# Designing a minibinder against a weevil globin

Our target is a globin domain-containing protein from Curculionoidea.

Target sequence: MGVYVSQLWGTGRTDDADPVTGLTSRDKYLITKTWARLSNGDAAVQTGVAIFLALFKKHPKYHQLFPFRDTPLEELPKNNRFRAHCVSLMYSFTSIVQNIENTVLLQELLTKQGVAHVPRKVPVHAYEELRIVLMELFSTLMNDEEQKSWEKFLKLGFSIISDGATKASEKI

Starting binder sequence: MSEEDKKKLEEAYKDLEEIYKEAEKNGDEGFFEEFMKLFKKYDKLIKTNPEVALDLAFYAFFELK

This is the structural model for those sequences.
């Protein structure tokens, strides 16, 4: 009885949306749980590889922006520079997810992401393209409820990134 | 961030530069292992200062490539 009740409440509420982010406790739990699975130990590099390969397959123009532009997609998983970029992506993403409960810091990290891309002239629509790629990948790795939480989170995150990039561009 | 953490971040940038210099000179054998060792060495800095993960990633992506 007590273990069953604890497990139900431990999975998070759905009626307590954060007034700033719109994320419920259930959303935050599912995002944290699924990301921990995808970023745990040996999985971390593989997840980063899957994300970049999915991005490059759907949008080959982004592959051309990297020093490994001449390495075919099937050879990238063993390319050491590519693997380093995958790890860097995973550390950045993990830092953001681990602070999902800290709304102020979360917004600062996401704004920093948007601002950092302005000098590289990354178009704002690239974030939407990445969001779509991520959701396609997640559809093979997550159930419907988990996917709904992630889509909410990614839309929020890319909105903040876009806002940061826009404001930085206006000051330049 | 504290003055101690700022010094550690400066050290992390230098360590990252050296990994890339070594790979440039002698090829990529061991490059990924050294890259992973760097992130493990600075894991506490990153946990205390989550923005450092972004700072290091951006340096690697845009400056060192």
């Amino acid at each position: 009885m007590g273990v069953y009740v604890s497990q139900l409440w431990g999975t998070g509420r759905t009626d307590d949306a954060d007034p700033v982010t719109g994320l419920t406790s259930r959303d935050k739990y599912l995002i944290t749980k699924t990301w921990a699975r995808l970023s745990n130990g040996d999985a971390a590099v593989q997840t980063g590889v899957a994300i970049f390969l999915a991005l490059f397959k759907k949008h080959p123009k982004y592959h051309q922006l990297f020093p490994f532009r001449d390495t075919p997609l099937e050879e990238l998983p063993k390319n050491n520079r590519f693997r380093a970029h995958c790890v860097s992506l995973m550390y950045s993403f993990t830092s953001i997810v681990q602070n999902i409960e800290n709304t102020v810091l979360l917004q600062e990290l996401l704004t920093k992401q948007g601002v950092a891309h302005v000098p590289r002239k990354v178009p704002v629509h690239a974030y939407e393209e990445l969001r779509i790629v991520l959701m396609e990948l997640f559809s093979t790795l997550m159930n419907d409820e988990e996917q709904k939480s992630w889509e909410k989170f990614l839309k929020l995150g890319f909105s903040i990134i876009s806002d940061g990039a826009t404001k930085a561009s206006e000051k330049i | 961030m504290s003055e101690e953490d700022k010094k550690k971040l400066e050290e992390a940038y230098k360590d990252l530069e050296e990994i890339y210099k070594e790979a440039e000179k002698n090829g990529d054998e061991g490059f990924f292992e050294e890259f992973m060792k760097l992130f493990k060495k600075y894991d506490k800095l990153i946990k205390t200062n989550p923005e450092v993960a972004l700072d290091l990633a951006f340096y690697a992506f845009f400056e060192l490539k």

All structures and effects on binding here are computed rather than measured, with each verdict resting on how a structure prediction model scores the interface.

## F32->M

We begin with binder F32, which rests against target V45, N80, R83, A84 and V87. With methionine there, the variant is inferior by the score. Only R83 and V87 stay in contact, suggesting that a slim chain covers this patch less well than a ring.

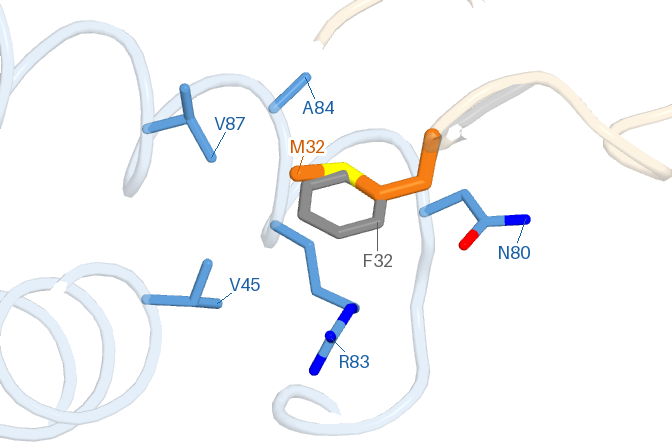
F32->M beside target V45, R83 and V87, with the old side chain gray, the new one orange and target residues blue. The close-ups each come from a single predicted structure, whose polar contacts are dashed; a bond that most other predictions lack is treated as absent in the text.

## F62->Y

Binder F62 lies against target H117 and R120, and tyrosine gives it a hydroxyl. The score hardly moves, so the parent sequence stays. Y62 adds a hydrogen bond to H117, which may merely replace one with water.

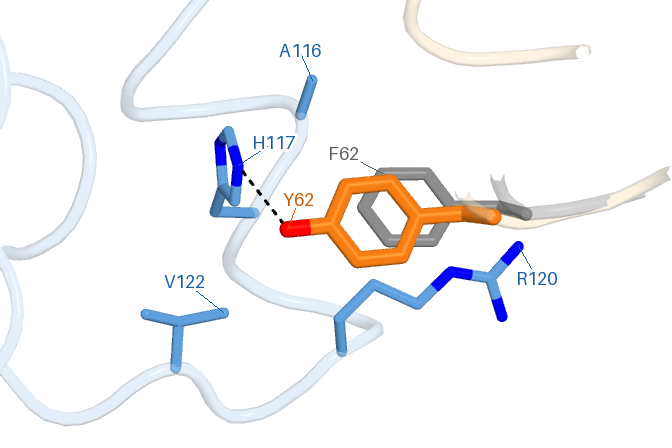
F62->Y near target H117 and R120.

## F32->W and L54->F

Now we enlarge both binder F32, on the patch around target V87, and binder L54, which touches target S92 and K112. By the score, this pair is far inferior. W32 loses target N80 and A84, while F54 trades K112 for I96, L109 and Q113. Crowding is plausible, but we cannot assign it to either change.

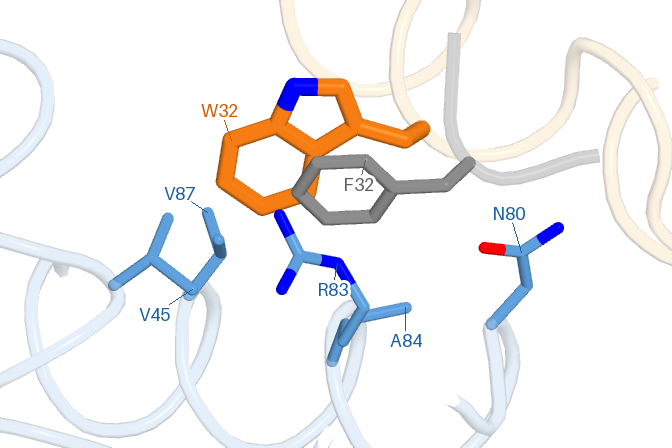
F32->W among target V45, N80, R83, A84 and V87.

## F61->Y

Binder F61 meets target H85 and S88. The tyrosine variant scores about level with the parent sequence and is not kept. It holds H85 and loses S88, apparently at little cost.

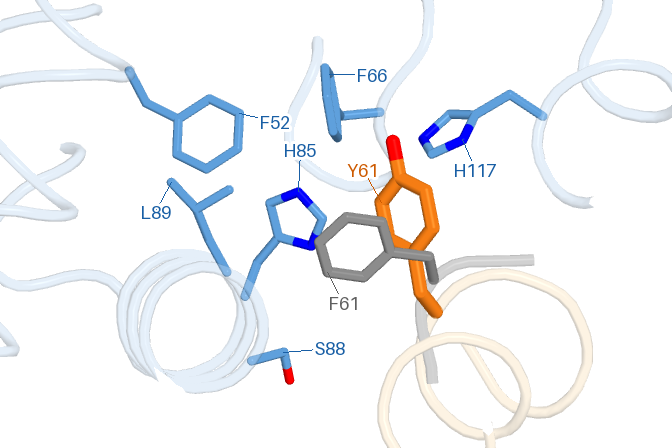
F61->Y near target F52, H85 and S88.

## E63->W

Tryptophan replaces binder E63, the salt-bridge partner of target R120. The result is inferior by the score. W63 finds no lasting contact, so the lost charge pairing is the likely cause.

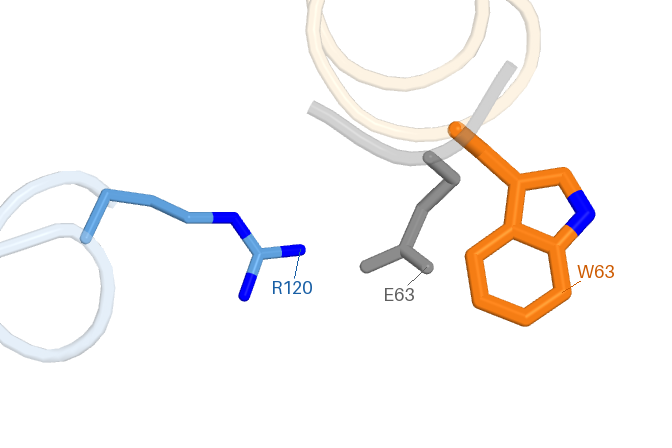
E63->W beside target R120.

## F35->L

In the binder's second helix, F35 covers target A84 and V87. Leucine here is far inferior by the score. The model can no longer place the binder reliably, leaving us no contacts to interpret.

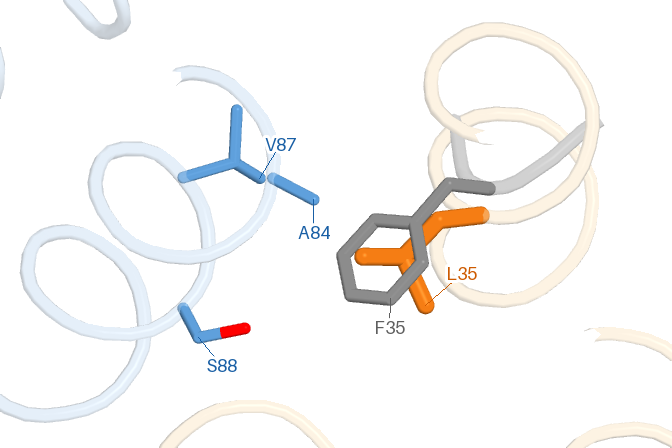
F35->L with target A84, V87 and S88.

## K65->Q

The binder's terminal K65 touches target P67 and has a backbone hydrogen bond with target R81. Glutamine is superior by the score, and this variant becomes the parent sequence. Both interactions persist, while binder P50 loses a hydrogen bond to target S95, so the contacts do not explain the gain.

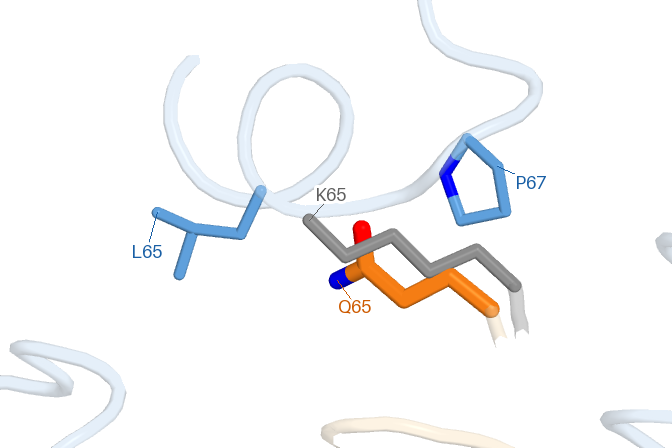
K65->Q beside target L65 and P67.

## F35->L with Q65 in place

In the new parent sequence, binder F35 rests on target A84, and we try leucine again. The variant is far inferior by the score. L35 still touches A84, so perhaps its shorter, branched shape supports the surrounding packing poorly.

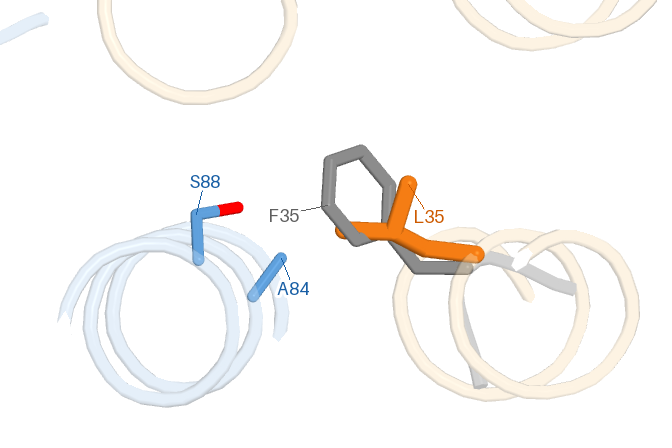
F35->L near target A84 and S88.

## L54->Y

Binder L54, in the third helix, now contacts target S92. Changing it to tyrosine gives an inferior score. Y54 also reaches target I96, L109 and Q113, but binder F61 leaves target S88. The bulkier ring may disturb how the helix sits.

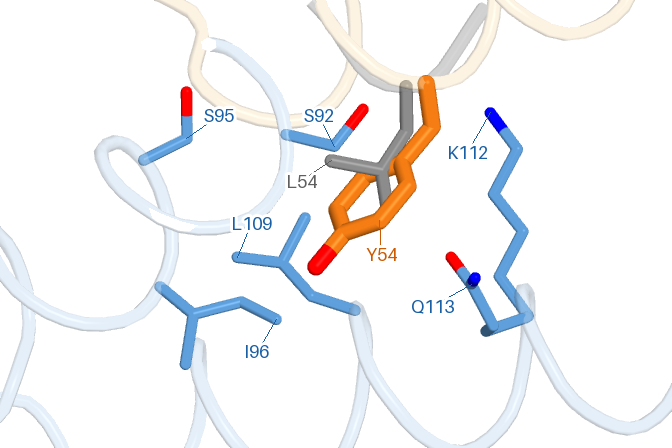
L54->Y among target S92, I96, L109 and Q113.

## F39->Y

Binder F39 leans on target Y91. What does an added hydroxyl do here? The variant is far superior by the score and becomes the parent sequence.

Y39 keeps Y91, adds packing against target V87 and S88, and hydrogen-bonds to S88. The likely benefit is a ring that preserves aromatic packing while delivering its hydroxyl to a polar partner. Farther away, binder Q65 exchanges its hydrogen bond with target R81 for bonds to target H85 and the backbone of target L65.

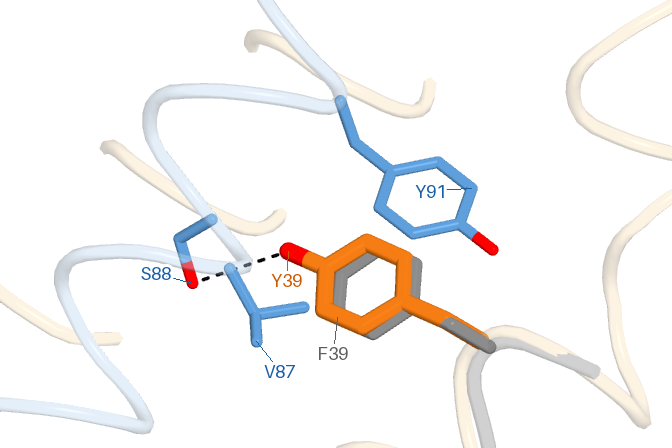
F39->Y with target V87, S88 and Y91.

## A23->N and L54->N

Binder A23 grazes target R81, while binder L54 now sits against target S92, I96 and Q113. Making both asparagine is far inferior by the score. N23 hydrogen-bonds to R81 and N54 to S92, but the leucine's packing disappears, as does the salt bridge from binder D28 to R81. Either loss could outweigh the new bonds.

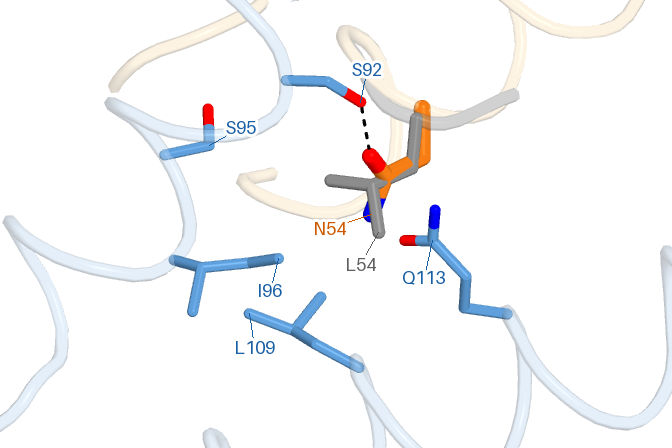
L54->N near target S92, I96 and Q113.

## E29->R and F31->I

Binder E29, in a loop, has a backbone hydrogen bond with target N80, and binder F31 contacts target N80, R81 and A84. With arginine and isoleucine in their places, the score is superior, and both changes join the parent sequence.

The new residues keep those same contacts, while binder Q65 regains target R81 and loses its bond to H85. Altered loop charge or a more compact side chain might help, but neither change is tested alone.

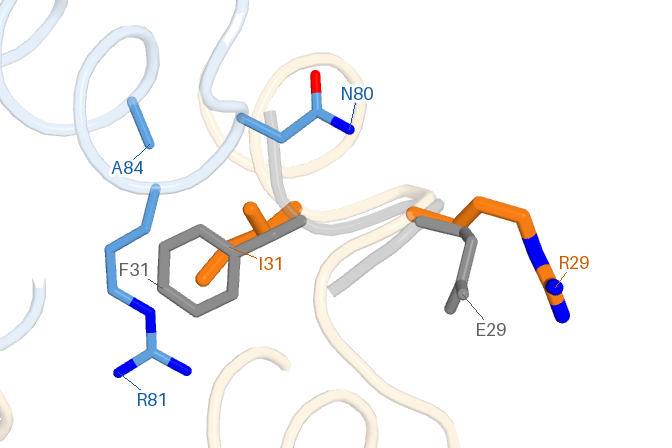
F31->I and E29->R beside target N80, R81 and A84.

## F35->M and D55->G

Here we change binder F35, on target A84, together with binder D55, which forms a salt bridge with target K112. The score is essentially unchanged, and the parent sequence stands. M35 keeps A84, while G55 has no steady partner. A new salt bridge between binder E24 and target R81 may offset the lost one.

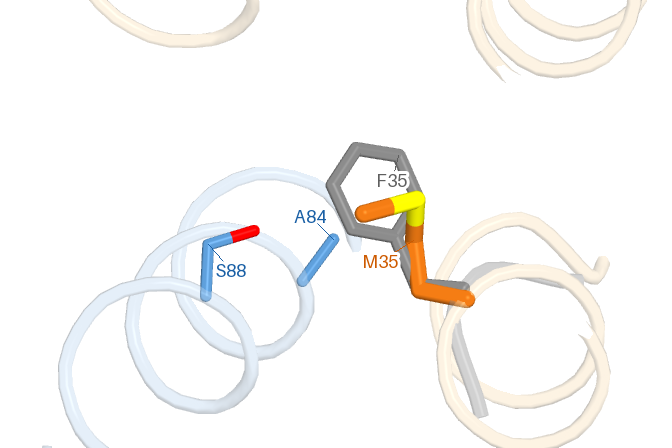
F35->M beside target A84 and S88.

## D55->E and Q65->N

We lengthen binder D55, paired with target K112, and shorten binder Q65, which contacts target L65, P67 and R81. This variant roughly ties the parent sequence and is set aside. E55 preserves the salt bridge, and N65 loses only the bond to the L65 backbone, so the chemistry is probably similar enough.

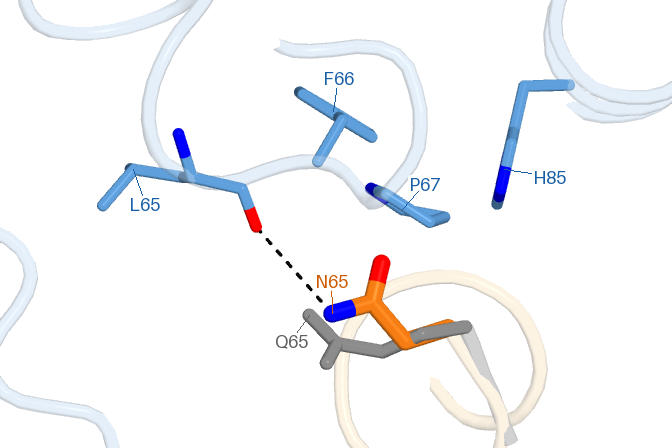
Q65->N near target L65, P67 and H85.

## A23->V and D28->W

Binder A23 lies at the edge of target R81. Binder D28 forms a salt bridge with that arginine and a backbone hydrogen bond with target N80. The valine and tryptophan variant proves far inferior by the score. Neither new residue holds a target contact. Losing the aspartate's interactions is a likely cause, though valine may contribute.

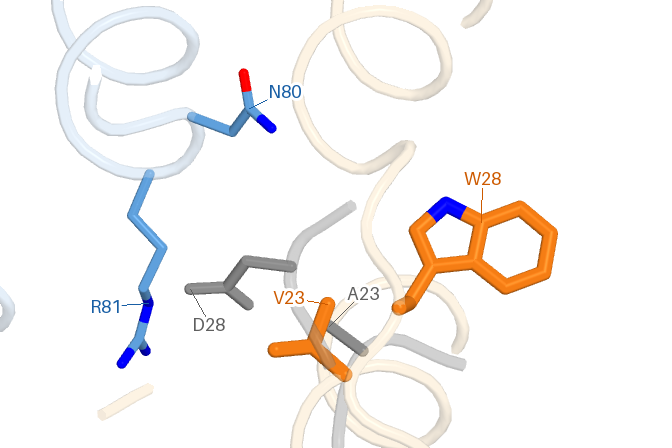
D28->W and A23->V with target N80 and R81.

## Y39->N

Binder Y39 spans target V87, S88 and Y91 and hydrogen-bonds to S88. By the score, asparagine is far inferior. N39 touches only Y91, and the binder shifts on the target. A polar group apparently needs the ring's reach and packing to be useful here.

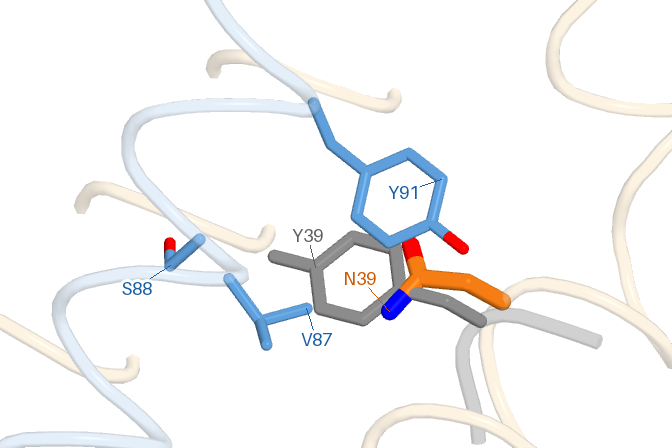
Y39->N beside target V87, S88 and Y91.

## Q65->K

Binder Q65, in contact with target L65, P67 and R81, returns to lysine. The score stays about the same, so we keep glutamine. K65 retains P67 and R81 and swaps L65 for a backbone hydrogen bond with target H85. Glutamine's earlier advantage seems to depend on the rest of the sequence.

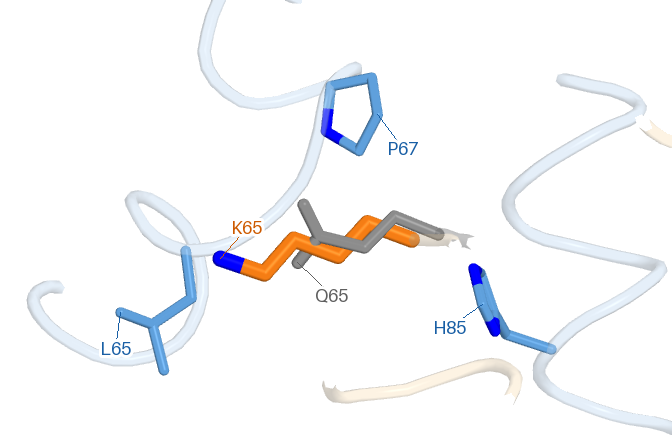
Q65->K with target L65, P67 and H85.

## F35->M

Methionine on its own now replaces binder F35 against target A84. The variant is comparable by the score and is not adopted. M35 holds A84, and binder Y20 gains a hydrogen bond to target H85, while binder R29 and F62 lose backbone bonds to the target. A long, flexible chain may fill in for the ring where branched leucine cannot.

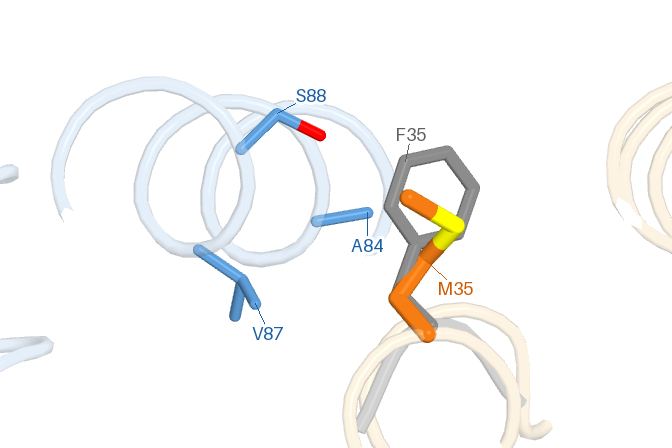
F35->M near target A84, V87 and S88.

## E29->R, F31->I, F39->Y and K65->Q together

The best design carries these four changes and is far superior to the start by the score.

Final binder sequence: MSEEDKKKLEEAYKDLEEIYKEAEKNGDRGIFEEFMKLYKKYDKLIKTNPEVALDLAFYAFFELQ

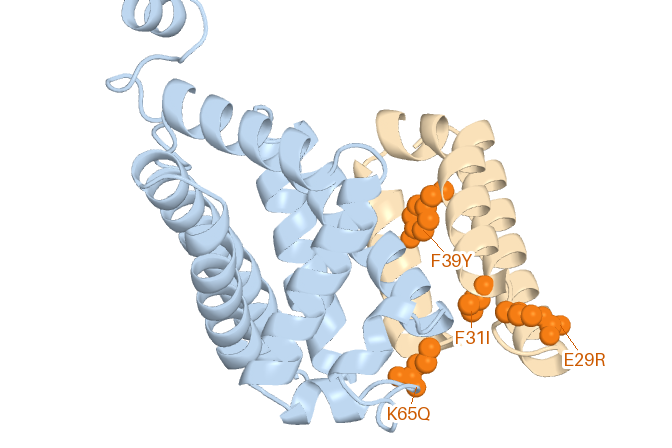
The final complex, with the target pale blue, the binder pale orange and the side chains changed from the start as orange spheres.

So what does this target want? The predictions favor hydrophobic faces on the binder's second and third helices, with polar groups where they can reach a partner. The clearest preference is tyrosine at binder position 39, lying against target Y91 and bonding to S88. Nearby, they favor phenylalanine at binder position 32 and phenylalanine or methionine at 35, covering target V87 and A84. Binder I31 and R29 are supported only as a pair.

On the third helix, leucine is preferred at 54, while binder F58, F61 and F62 lay aromatic rings around target H85, H117 and R120. The predictions also favor keeping acids at binder positions 28 and 63, opposite target R81 and R120, although only 63 is tested alone. Binder positions 55 and 65 appear more tolerant.

For predicted binding, the changes to avoid are methionine at 32, leucine at 35, a short polar side chain at 39, a bulky ring at 54, and tryptophan in place of either arginine-facing acid. Extra contacts alone are a poor guide, since several variants gain them and still score lower.